The surface this nanobody covers on its target, an ACT domain-containing protein from Actinomycetes, combines greasy strands, a short helix of small residues and a loop rich in aspartate. The target's N-terminal stretch lies alongside.

Target sequence: MTPAFGMAVTRQEDWRMAHDGDIQGTRSGSGPTSPGEPGLRHMTSTPAARPQNLRVLEGRFVLGRVSDISAVAADTDLLALVLGPDGGAAMLRDDTAENGWAALWNGDDAHDPEATGMLSAIVAPLAAGELPVWTAASYDGDLVLVPADRLEEAVGMLRRAGHQVAM

Starting nanobody: QWQLVESGGGLVQAGGSLRLSCTASGFAVGSVGMGWYRQTAGNEREWVAWISSSGGTSYADSVKGRFTISRDNAKNTVYLQMNSLKPEDTAVYYCAAWRDDHRSGTFLGYWGQGTPVTVSS

Every structure here, and the direction of every change in binding, is a computed prediction that no measurement has confirmed. Residues are numbered sequentially along each chain, not by an antibody scheme.

At the start, the binder's framework residues Y37 and W47 meet the helix, CDR2 reaches target D75, T76 and D77, and CDR3 lies across the strands and the N-terminal stretch. All swaps are in the binder, and each mutant is compared with the baseline, the best design so far.

## Tyrosine at 52

What does S52Y do in CDR2?

It scores below the starting design, which stays the baseline. The serine hydrogen-bonds to target T76 and rests against D77. The mutant cannot be placed reliably on the target, so its contacts are unknown, but a large ring probably does not fit so close to this loop.

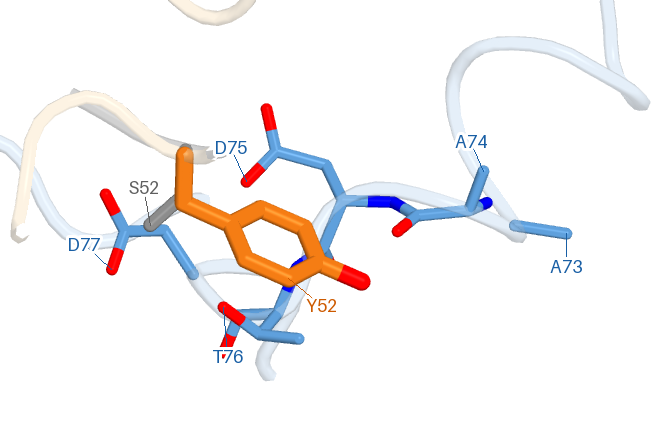
S52Y is laid onto the earlier pose near target D75, T76 and D77, with the old side chain gray, the new one orange and target residues blue. The close-ups each come from a single predicted structure, whose polar contacts are dashed; the description keeps to bonds found in a majority of the models.

## Asparagine at 57

How does T57N, further along CDR2, compare?

It scores level with the baseline and is not kept. The binder's pose shifts, but threonine and asparagine alike only graze target T76, which suggests that neither contributes much.

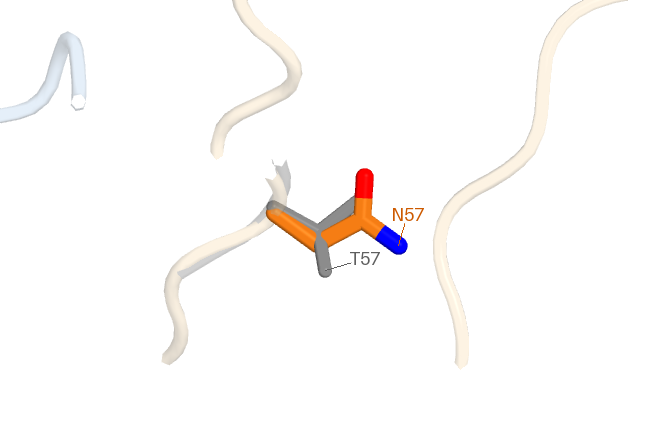
T57N is shown with the old binder laid onto the new pose and no target residue close enough to draw.

## Valine at 109

What comes of G109V in CDR3?

This is a predicted gain, and the mutant becomes the baseline. Glycine only brushes target F5, whereas valine sits against target D68 and makes a backbone hydrogen bond to S67. The pose also shifts, and binder Y37 gains a hydrogen bond to target S70, so the benefit may come from both the added side chain and the new seating.

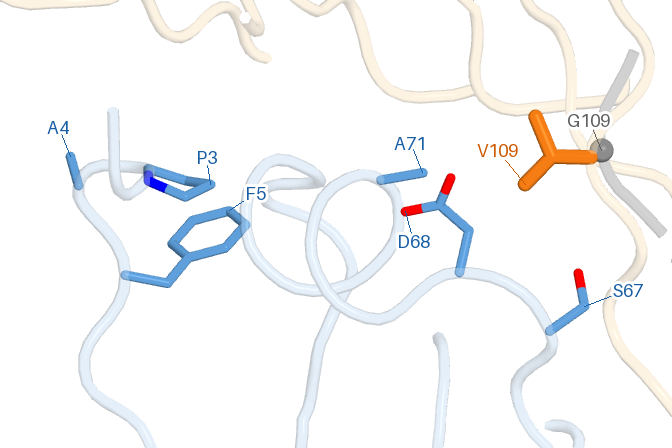
G109V is shown with target F5, S67, D68 and A71.

## Tyrosine at 100

How does D100Y in CDR3 fare?

It scores above the baseline and is carried forward with G109V. The aspartate sits near target D94, a like charge. Tyrosine instead lies against target V62 and hydrogen-bonds to the backbone of L63. Removing repulsion and covering a nonpolar patch plausibly both help, even though binder Y37 loses its bond to target S70.

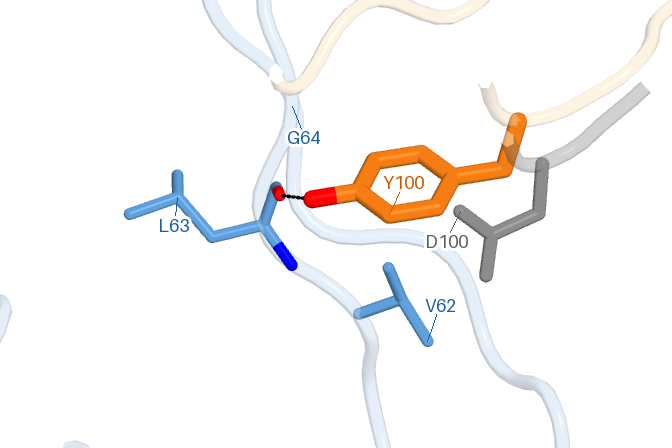
D100Y appears beside target V62, L63 and G64, with the old binder laid onto the new pose.

## Glutamine at 109

What happens with V109Q?

The result is a predicted loss, so valine stays. Valine presses on target D68, while the longer, polar glutamine only skims D68 and A71. Binder F107 also loses a backbone hydrogen bond to target S67. New contacts from binder Y100 to target L63 and binder F107 to target V66 apparently do not compensate.

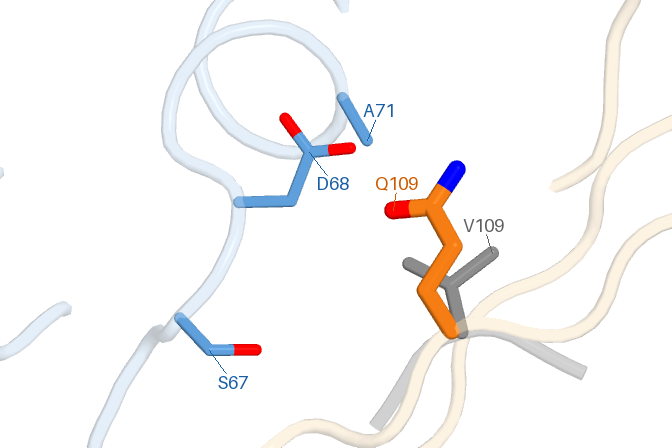
V109Q is shown with target S67, D68 and A71.

## Isoleucine at 53

Where does the CDR2 swap S53I land?

About even with the baseline, so serine remains. Both residues hydrogen-bond to target D77 through their backbone, which needs no particular side chain. Isoleucine adds contact with target D94, to no evident benefit.

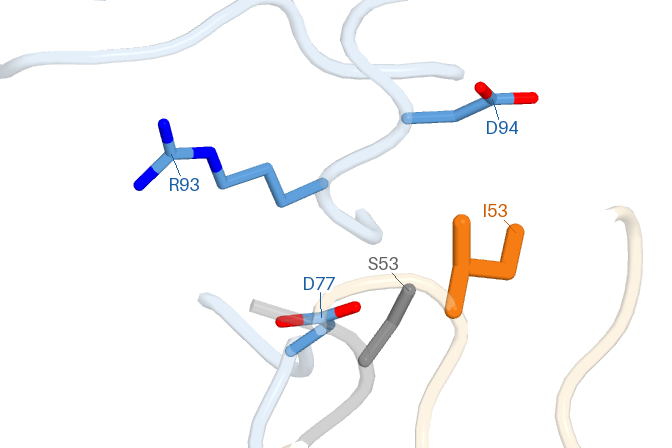
S53I is shown with target D77, R93 and D94.

## Threonine at 52

What is the effect of S52T?

It brings a large predicted loss and is dropped. Threonine lies against target D75, T76 and D77 but lacks serine's hydrogen bond to T76. The pose shifts: binder S53 and S54 lose their backbone bonds to target D77, and binder W98 leaves target V72, although new contacts form with target S70 and G64. One extra methyl group seems enough to unseat CDR2.

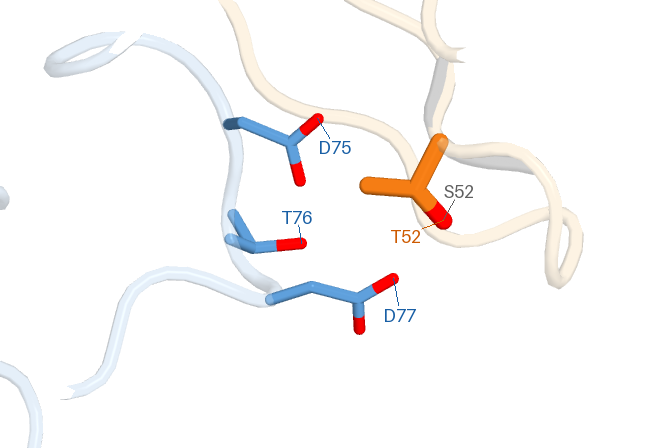
S52T appears beside target D75, T76 and D77, with the old binder laid onto the new pose.

## Alanine at 56

How does G56A in CDR2 turn out?

The mutant scores far below the baseline, and glycine stays. Either residue has only glancing contact with target T76, but the neighbours change. Binder S52 loses its hold on target T76 and D77, and binder S53 loses its backbone bond to D77. Glycine may permit a turn shape that alanine cannot easily adopt.

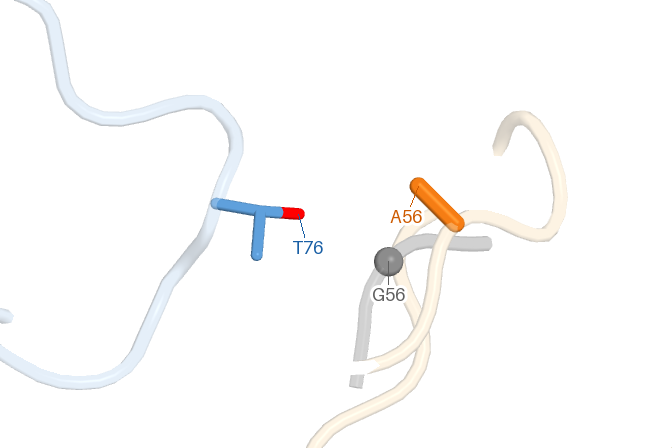
G56A is shown with target T76.

## Leucine at 98

What does W98L do at the base of CDR3?

It gives a large predicted gain and joins D100Y/G109V in the baseline. Tryptophan contacts target A71, V72, D75 and L92, while leucine keeps only V72, and binder Y37 regains its hydrogen bond to target S70. The contacts alone hardly explain so large a gain. Perhaps the smaller nonpolar side chain lets the binder settle against the helix with less crowding.

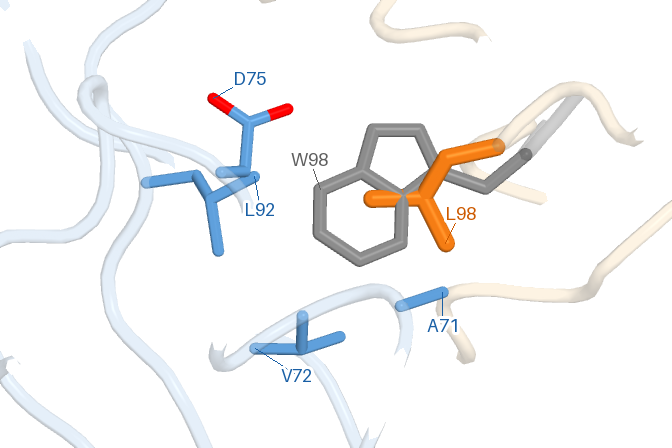
W98L is shown with target A71, V72, D75 and L92.

## Asparagine at 105

How does G105N in CDR3 compare?

The prediction is essentially unchanged, and the baseline stands. Glycine and asparagine make the same backbone-to-backbone hydrogen bond with target R65, a pairing that appears to tolerate the added side chain.

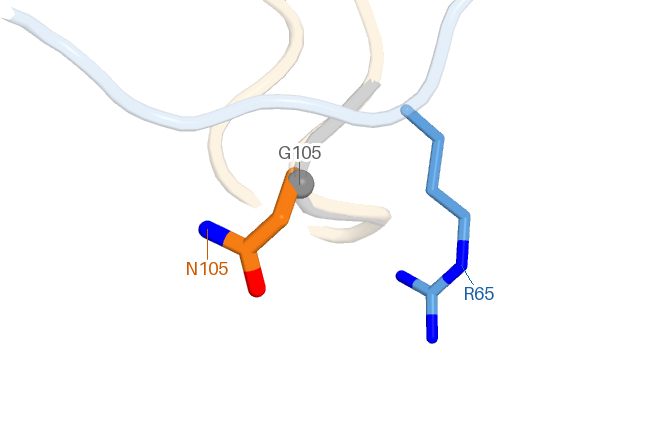
G105N is shown with target R65.

## Isoleucine at 108

What follows from L108I, also in CDR3?

Neither a gain nor a loss is predicted, so leucine is retained. Both isomers scarcely reach target S67, and moving the branch point probably alters little that the target meets.

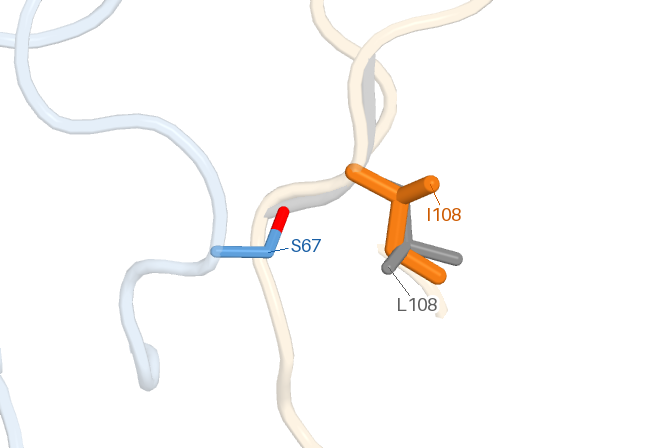
L108I is shown with target S67.

## Tyrosine at 52 on the current baseline

How does S52Y fare alongside W98L/D100Y/G109V?

It scores far below this baseline and is set aside. Serine still hydrogen-bonds to target T76 and lies against D77, and the tyrosine mutant again has no dependable pose. Together with S52T, this points to a site with little room beyond a serine.

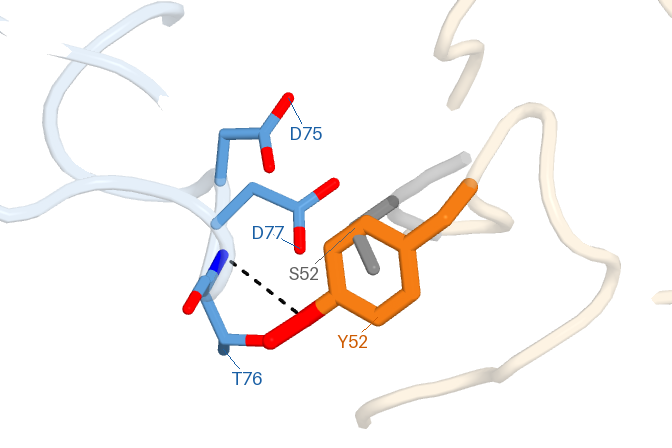
S52Y is shown with target D75, T76 and D77.

## Glutamate at 57

What does T57E do in CDR2?

It roughly ties with the baseline and is not adopted. Glutamate, like threonine, makes only marginal contact with target T76. Even a negative charge is tolerated, presumably because this side chain stays clear of the target's aspartates.

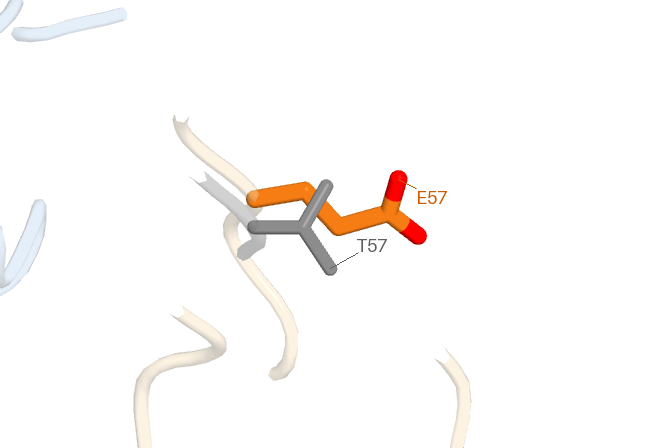
T57E is shown with no target residue close enough to draw.

## Threonine at 100

Where does Y100T land?

It scores below the baseline, so tyrosine stays. Threonine hardly reaches target V62, which the ring covers, and makes no hydrogen bond to the backbone of target L63. Since threonine is also uncharged, the earlier gain from D100Y likely involves more than removing a charge.

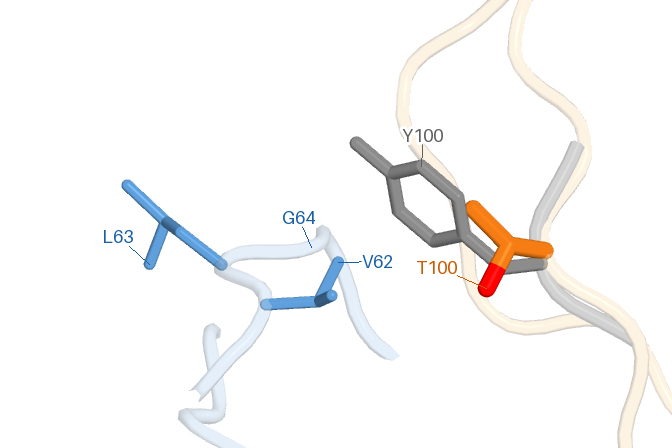
Y100T is shown with target V62, L63 and G64.

## Phenylalanine at 58

What comes of S58F at the end of CDR2?

A loss is predicted, and serine is kept. Its hydroxyl hydrogen-bonds to the backbone of target A74, whereas phenylalanine can only lean on that residue. Nonpolar contact seems a poor trade for the polar bond here.

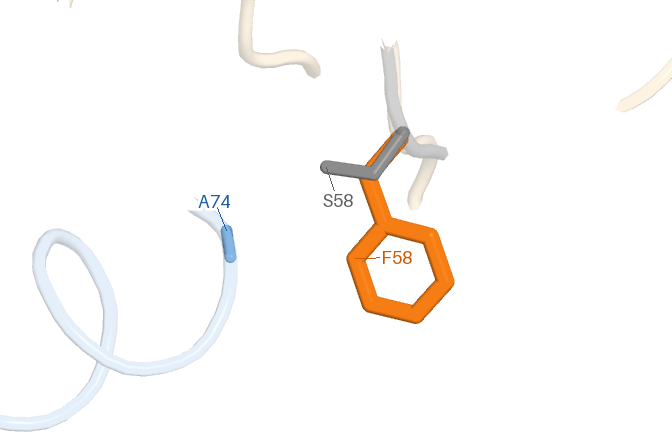
S58F is shown with target A74.

## Aspartate at 107

How does F107D in CDR3 turn out?

This swap is a large predicted loss and is discarded. Phenylalanine nestles among target V62, L63, G64, A90 and L92, while its backbone pairs with target R65 and S67. No trustworthy pose emerges for the mutant. A short, charged side chain would leave that nonpolar patch unfilled and be costly to bury.

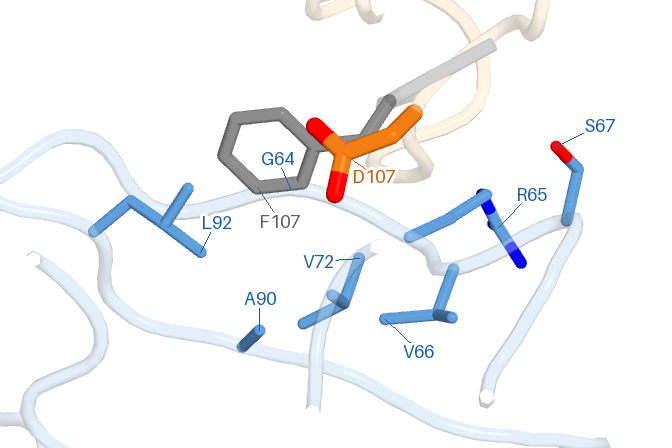
F107D is laid onto the earlier pose among target G64, R65, S67, A90 and L92.

## Tyrosine at 33

What happens with G33Y in CDR1?

The mutant scores far below the baseline, which keeps its glycine. That residue just brushes target D75, and with tyrosine the binder's placement becomes uncertain. Contacts cannot settle the cause, but there may be no space for a ring beside the target's acidic loop.

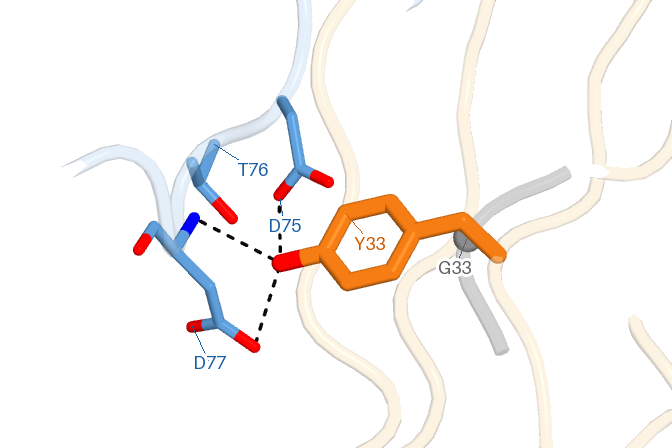
G33Y is shown with target D75, T76 and D77.

## Phenylalanine at 100

What is the effect of Y100F?

It scores on a par with the baseline, and tyrosine remains. Phenylalanine still covers target V62 but lacks the hydroxyl that bonds to the backbone of target L63. Set beside Y100T, this suggests that the ring matters more than the hydrogen bond.

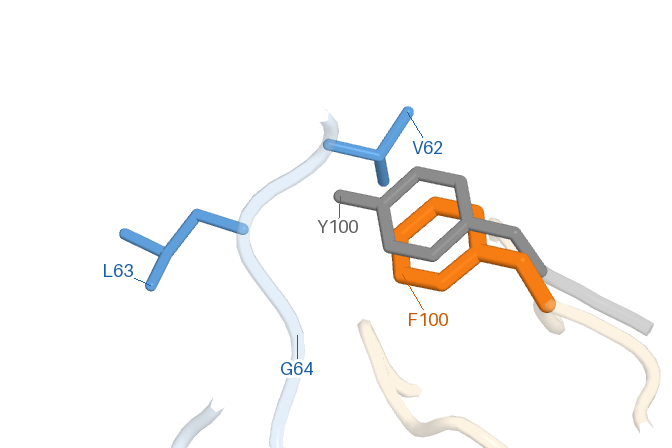
Y100F is shown with target V62, L63 and G64.

## The resulting design

The best design overall is W98L/D100Y/G109V, which scores far above the start and has a confidently predicted interface. All three swaps lie in CDR3.

Its sequence: QWQLVESGGGLVQAGGSLRLSCTASGFAVGSVGMGWYRQTAGNEREWVAWISSSGGTSYADSVKGRFTISRDNAKNTVYLQMNSLKPEDTAVYYCAALRYDHRSGTFLVYWGQGTPVTVSS

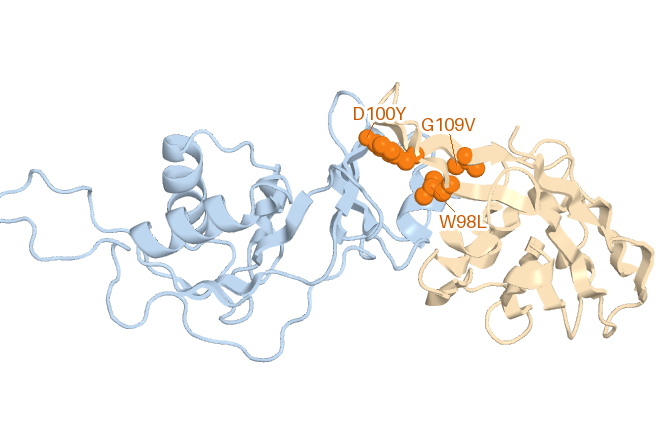
The whole final complex is shown with the target pale blue, the binder pale orange and the side chains of W98L/D100Y/G109V as orange spheres.

## What this target wants from a binder

The predictions favor a largely nonpolar CDR3 over the target's strands and helix. Binder F107 fills the patch around target V62, A90 and L92, and the backbone at binder 105 and 107 pairs with target R65. Around that core, they favor an aromatic ring at 100 against target V62, leucine over tryptophan at 98 against target V72, and a compact valine at 109 against target D68.

On the acidic loop and the end of the helix, they favor small hydrogen-bonding side chains: binder S52 for target T76 and binder S58 for the backbone of target A74. Binder Y37, W47, W50 and S54 also carry the modelled interface, though no swap tests them. The swaps tried at binder 53, 57, 105 and 108 make little difference.

The predictions argue against extra bulk at binder 52 or 58, aspartate at 100 or 107, and replacing the glycines at 33 and 56, which appear to matter despite having almost no contact with the target.